The nanobody covered a stretch of β-strand on its target, together with the helix leading into it and the neighbouring loops. That target was a peptidoglycan binding-like domain-containing protein from Streptomyces. All structures and binding effects described here were computed; none was measured.

Target sequence: MTAGAAVLTVGLGASPASAKASDGFVRGYDKFTDDFDDEGTLSTTVNEKSNATCLWQSILWAEGINASRDSVDGVFGDRTAEATRILQDRWGLTNDGVVGKGTFAEAGDRLEYRNGSTFRGEELGVTYRGSKYAIWLYRDVQGRYQFRDGNGDMRIAGYDHWTCTT

Starting nanobody: DVQLVESGGGLVQAGGSLRLSCAASGFTFSDDDLYWGRQAPGKGREWVSGVDDDPENIAYASSVKGRFTISRDNAKNTLYLQMNNLKPEDTALYYCAKNINRKAPDFYWGQGTQVTVSS

Computed backbone of the complex, before any changes:
């Protein structure tokens, strides 16, 4: 990037940047404790309708901030941004209402082993241990994180698709 | 002291069945997640199956799904592995285990029971 601009990131376009963020999933392999270290971004303007947003809203619920089943809809609106700011404040993070790498990484510190194998190509069960509730997560053989939505249906936490329901 | 004592291994023909048992003591069995692992000759120890304190939360390695069934009997402090349609590649020393570290698949292992599947 030449001077001054941007971010465009690269002219970015972008770009470049994560041309694959929109095609991507919340994922990891090998040890799971760093699986959330590189995830995001979610905001009112980025990946705002996605299963990754649905996972994040489930985390907010597990932390006791979104007490309503109706709030886990996969749509990152102003209510989700406000709930995110509350959680960020509790965690001592910048409380901007944007789930970037730092916020997602902090959530990752609450992952615990449940069952399965951390070897690549194997299934792994992981618990997100919220301050109020626990969520059972599943890392599939491709390393993609799955979770059950509010209706009990298994969803893959992708950034570029939105299938979760309340 | 924690003890995990496996039994029920043996020699069986391919296609056959065995049921392994693990007698547990020295901890509150009903509160813990429990696991089976195995070690084939010349290979590392691998996870096979697990069940947590909620008996509906069960998982299997892909190589044994549909053939093996884990179960627990909290009244008897006993973990079971029913192994059906056994194959020569299932030959291994089978271990009962409990997880000792919430941040990794780190286990306290029993002594193991040998399963040998002949073709």
């Amino acid at each position: 990037m030449t001077a001054g601009a941007a971010v465009l990131t690269v002219g970015l376009g972008a770009s470049p940047a994560s041309a694959k963020a929109s095609d991507g999933f919340v994922r990891g392999y090998d040890k799971f404790t760093d699986d959330f270290d590189d995830e995001g971004t979610l905001s009112t303007t980025v990946n705002e309708k996605s299963n990754a947003t649905c996972l994040w809203q489930s985390i907010l619920w597990a932390e006791g901030i979104n007490a309503s089943r109706d709030s886990v809809d996969g749509v990152f609106g102003d209510r989700t941004a406000e709930a995110t700011r509350i959680l960020q404040d509790r965690w001592g993070l910048t409380n901007d209402g944007v789930v970037g790498k730092g916020t997602f990484a902090e959530a990752g510190d609450r992952l615990e082993y449940r069952n399965g194998s951390t070897f690549r190509g194997e299934e792994l069960g992981v618990t997100y241990r919220g301050s109020k509730y626990a969520i059972w997560l599943y890392r599939d053989v491709q390393g993609r994180y799955q979770f059950r939505d509010g209706n009990g249906d298994m969803r893959i936490a992708g950034y570029d698709h939105w299938t979760c329901t309340t | 002291d924690v003890q995990l004592v496996e039994s029920g291994g043996g020699l069986v023909q391919a296609g056959g069945s065995l049921r392994l048992s693990c007698a547990a003591s020295g901890f509150t069995f009903s509160d813990d997640d429990l696991y089976w692992g195995r070690q084939a000759p010349g290979k590392g120890r691998e996870w096979v199956s697990g069940v947590d304190d909620d008996p509906e939360n069960i998982a299997y390695a892909s190589s044994v799904k549909g053939r093996f069934t884990i179960s627990r009997d909290n009244a008897k402090n006993t973990l079971y592995l029913q192994m059906n349609n056994l194959k020569p590649e299932d030959t291994a020393l089978y271990y009962c285990a409990k997880n000792i570290n919430r941040k990794a698949p780190d286990f306290y292992w029993g002594q193991g029971t040998q399963v040998t599947v002949s073709s």

Residues are numbered sequentially along each chain, without an antibody scheme. Each candidate was made by mutating the template, meaning the best nanobody so far, and was compared with it.

Lys103Phe replaced a CDR3 lysine that lay against target Thr33 and hydrogen-bonded to the backbone of target Asp109 and Leu111. With this mutation, predicted affinity fell sharply. No reliable binding pose emerged, plausibly because a phenyl ring cannot donate hydrogen bonds to backbone carbonyls.

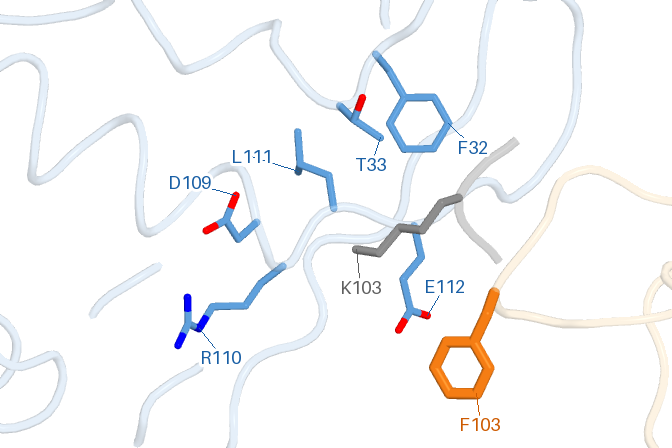
Lys103Phe laid onto the template's pose, with the old side chain gray, the new one orange and target residues, including Thr33, Asp109 and Leu111, blue. In every panel, a dashed line is a polar contact in that particular model; the description keeps to bonds found in a majority of the models.

Lys103Ile exchanged the same lysine, with its bonds to the target backbone, for a branched hydrocarbon. The mutation severely compromised modelled affinity. The complex could not be placed with confidence, which suggested that a smaller nonpolar group was no substitute for the charged tip either.

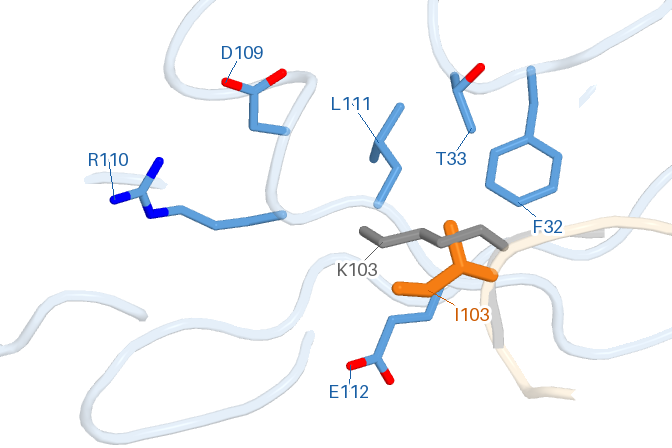
Lys103Ile beside target Thr33, Asp109 and Leu111.

Phe107Leu altered a CDR3 ring that rested on target Tyr113. The prediction here was much weaker binding. The pose was uncertain; leucine remained hydrophobic but presumably lacked the flat surface that suited the tyrosine.

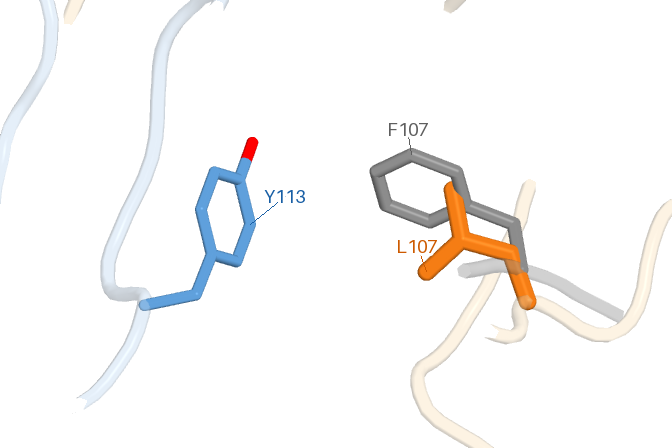
Phe107Leu overlaid on the template's pose, near target Tyr113.

Lys103His put an imidazole where lysine had reached target Thr33, Asp109 and Leu111. With histidine there, affinity was expected to drop steeply, and no dependable pose was found. Histidine can donate a hydrogen bond, but it is shorter and mostly uncharged, so it probably served those carbonyls poorly.

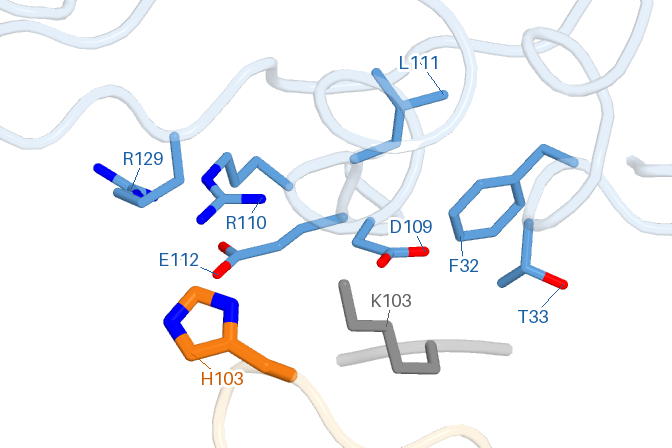
Lys103His overlaid on the template's pose, near target Thr33, Asp109 and Leu111.

Arg102Ala trimmed a CDR3 arginine that lay against target Glu112, formed a salt bridge with it, and paired backbone to backbone with target Tyr113. The mutation greatly boosted predicted affinity, and this candidate became the template. Alanine gave up the salt bridge but kept the other contacts. Elsewhere, binder Gly50 gained a backbone hydrogen bond to target Asn115, binder Asp54 met target Trp136, and binder Glu56 paired with target Arg148, while binder Trp47 left target Asn115. The small side chain may have let CDR2 settle closer.

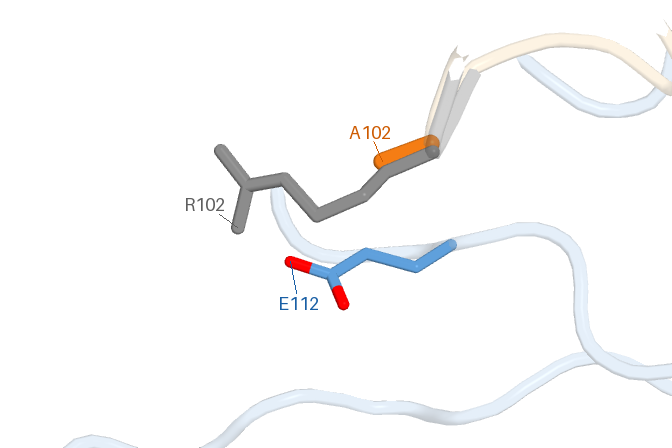
Arg102Ala next to target Glu112.

Asn99Val, Ala102Arg and Lys103Arg came together in CDR3. On the target, the asparagine had touched Tyr113, the alanine Glu112 and Tyr113, and the lysine Thr33, Asp109 and Leu111. Computed affinity improved, and all three were carried forward. Val99 made no lasting contact, while Arg102 kept alanine's contacts and added a hydrogen bond to the target's Tyr113 backbone. Arg103 lay against target Thr33 and Asp109 and bonded to the backbone of Gly108 and Leu111; binder Pro105 lost touch with target Thr118. Arginine's branched set of donors may have suited the helix end, but no single mutation could be credited.

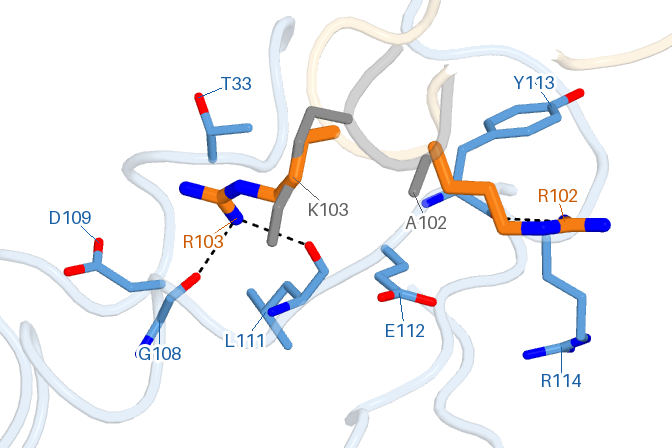
Lys103Arg and Ala102Arg with target Thr33, Gly108, Asp109, Leu111, Glu112 and Tyr113.

Ala59His enlarged a CDR2 residue that only grazed target Asn115. With this change, predicted affinity stayed about level, and the template was retained. Histidine pressed against Asn115 and hydrogen-bonded to it, but the pose moved, separating binder Trp47, Gly50 and Asn57 from target Ser117, Asn115 and Arg114, respectively. Gains and losses seemingly cancelled.

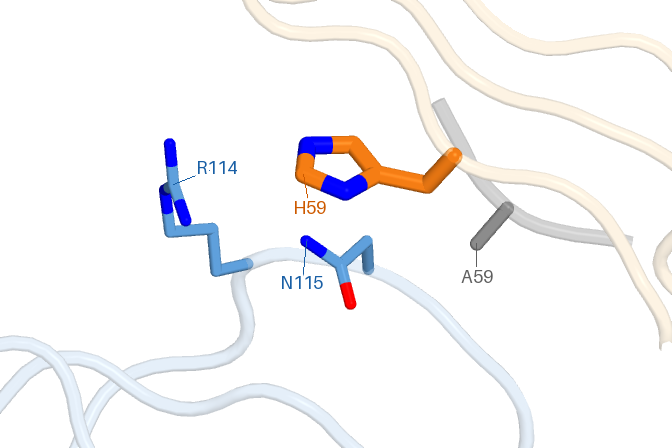
Ala59His beside target Arg114 and Asn115.

Arg103Tyr replaced the arginine that contacted target Thr33 and Asp109 and bonded to the Gly108 and Leu111 backbone. The mutation cut modelled affinity heavily and left no trustworthy pose. A lone hydroxyl on a rigid ring probably could not stand in for a flexible, positively charged donor.

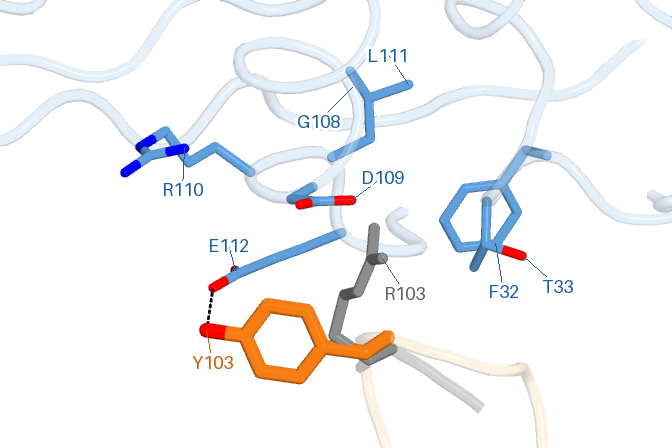
Arg103Tyr among target Thr33, Gly108, Asp109 and Leu111.

Arg102Ile changed the residue that lay along target Glu112 and bonded to the Tyr113 backbone. For this candidate, the forecast was far weaker binding, with no settled pose. Since alanine had done well here in an earlier template, losing arginine was an unlikely full explanation; isoleucine's branch near the main chain may have crowded the backbone pairing.

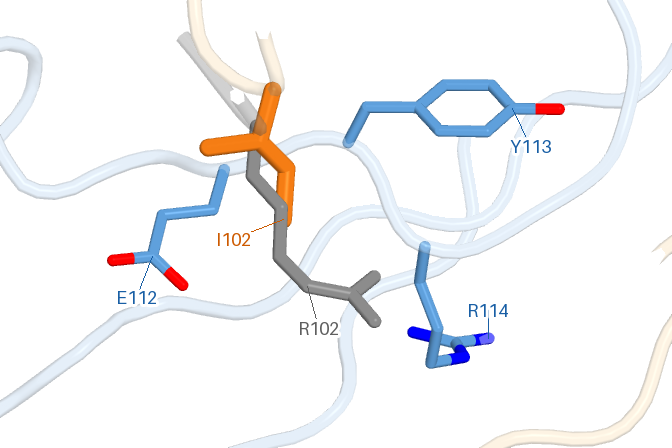
Arg102Ile alongside target Glu112, Tyr113 and Arg114.

Phe107Tyr added a hydroxyl to the ring resting on target Tyr113. With that addition, computed affinity decreased sharply. The new tyrosine hydrogen-bonded to Tyr113 instead of packing against it, and the pose shifted: binder Val99 met that target residue, while binder Asn57 lost its bond to target Arg114. Accommodating the hydroxyl apparently cost a more valuable ring contact.

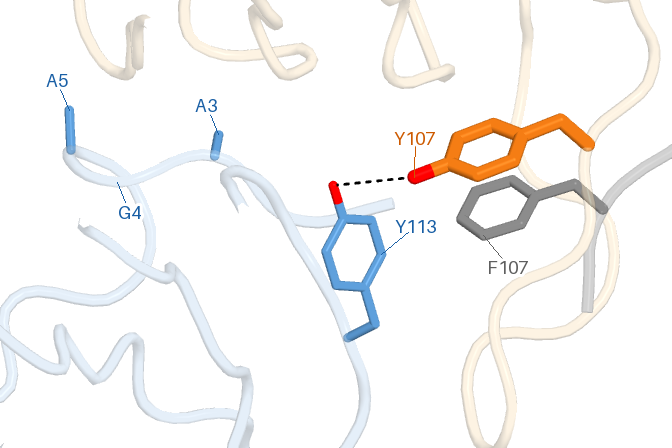
Phe107Tyr with target Tyr113, Ala3, Gly4 and Ala5.

Leu34Met in CDR1, Pro55Gly in CDR2 and Asp106Glu in CDR3 jointly replaced residues with no persistent target contact. The mutations raised predicted affinity and entered the template. None of the new residues held onto the target either, and binder Asn57 lost a backbone hydrogen bond to target Asn115, so the contacts did not explain the gain.

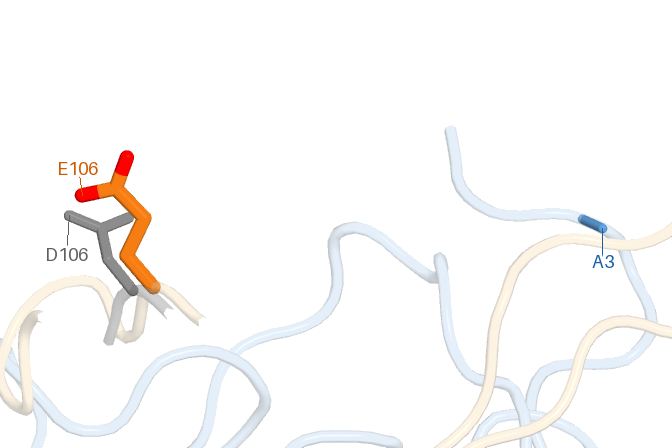
Asp106Glu near target Ala3.

Tyr35Arg replaced a CDR1 tyrosine that sat against target Tyr113 and Asn115 and hydrogen-bonded to the Arg114 backbone. Here, binding was predicted to weaken greatly. Arginine touched and bonded to target Tyr113, which binder Val99 also reached, but the tyrosine's other contacts vanished, as did the bond from binder Gly50 to target Asn115. The ring and hydroxyl probably spanned this strand in a way arginine could not.

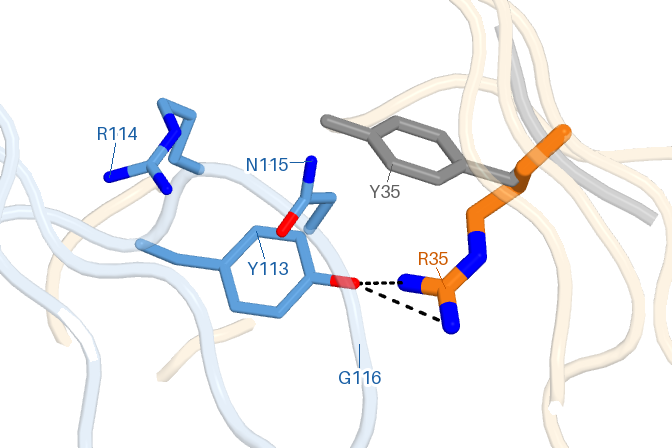
Tyr35Arg facing target Tyr113, Arg114, Asn115 and Gly116.

Ile58Lys placed a charge at a CDR2 position that just brushed target Asn115. With lysine there, expected affinity was essentially unchanged, and isoleucine was kept. Lysine found no regular partner, although binder Ala59 settled against target Asn115. Side chain 58 seemed to contribute little.

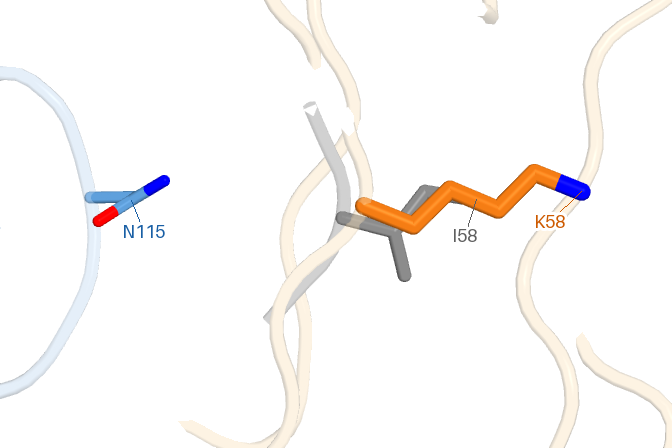
Ile58Lys near target Asn115.

Asp52Val swapped a CDR2 carboxylate in marginal contact with target Trp136 for a small hydrophobic group. The mutation strengthened predicted binding and was adopted. Valine nestled against the tryptophan, binder Asp33 and Asp53 gained salt bridges with target Arg114, and binder Tyr35 packed against that arginine too. A nonpolar group likely suited the indole better, and removing a charge may have freed the nearby aspartates to engage.

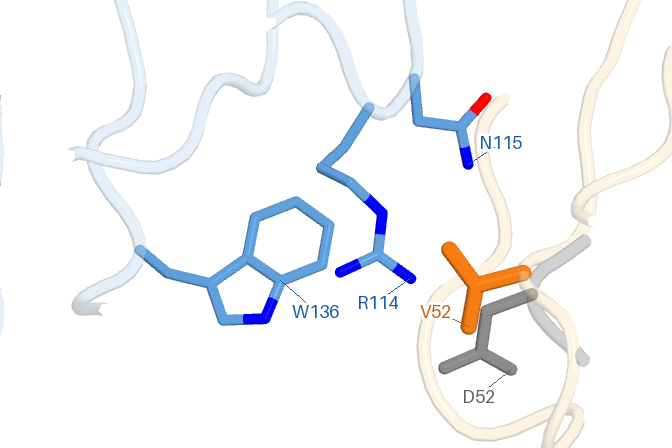
Asp52Val with target Arg114, Asn115 and Trp136.

Phe107Val shrank the binder's aromatic partner for target Tyr113. The computed result was a large loss of affinity. No convincing pose remained, perhaps because valine was too short and lacked a ring face.

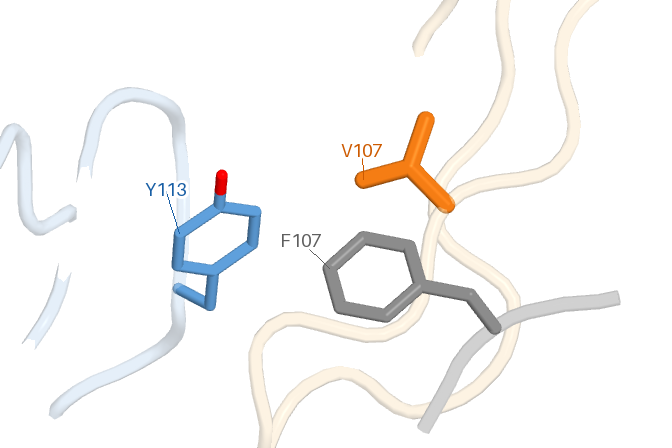
Phe107Val overlaid on the template's pose, near target Tyr113.

Phe107Ile put a somewhat longer branched chain in place of the same ring on target Tyr113. With isoleucine, affinity was predicted to fall far below the template's, and the pose was unresolved. Alongside leucine, valine and tyrosine, this suggested a need for an aromatic ring without a polar tip.

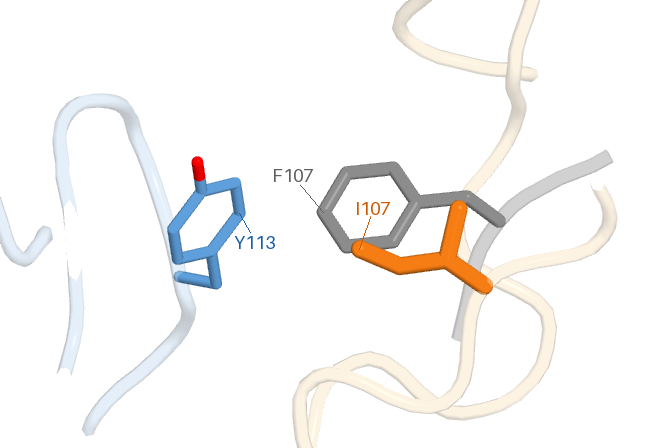
Phe107Ile beside target Tyr113.

The best design overall was the Asp52Val candidate, which also carried Leu34Met, Pro55Gly, Asn99Val, Lys103Arg and Asp106Glu, with position 102 back at arginine. Its interface was confidently modelled, and its predicted binding was far better than that of the start.

Its sequence: DVQLVESGGGLVQAGGSLRLSCAASGFTFSDDDMYWGRQAPGKGREWVSGVVDDGENIAYASSVKGRFTISRDNAKNTLYLQMNNLKPEDTALYYCAKVINRRAPEFYWGQGTQVTVSS

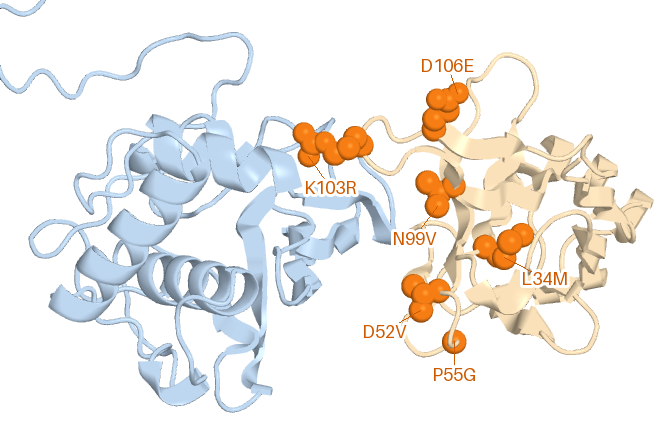
The whole final complex, with the target pale blue, the binder pale orange and side chains that differ from the start as orange spheres.

Overall, the predictions favored a binder that gripped the target strand from Leu111 to Asn115 and the helix end before it. Binder position 103 called for a long, positively charged donor, arginine or lysine, to meet the backbone around target Asp109. Binder position 102 paired its main chain with target Tyr113 and accepted alanine or arginine, with no apparent need for a salt bridge to target Glu112. Binder Phe107 and Tyr35 supplied rings against target Tyr113, and a small hydrophobic residue at binder position 52 suited target Trp136, with nearby binder aspartates engaging target Arg114. The predictions argued against aromatic or nonpolar residues at binder position 103, isoleucine at 102, aliphatic chains or tyrosine at 107, and arginine at 35, while the mutations tried at 58 and 59 made little difference.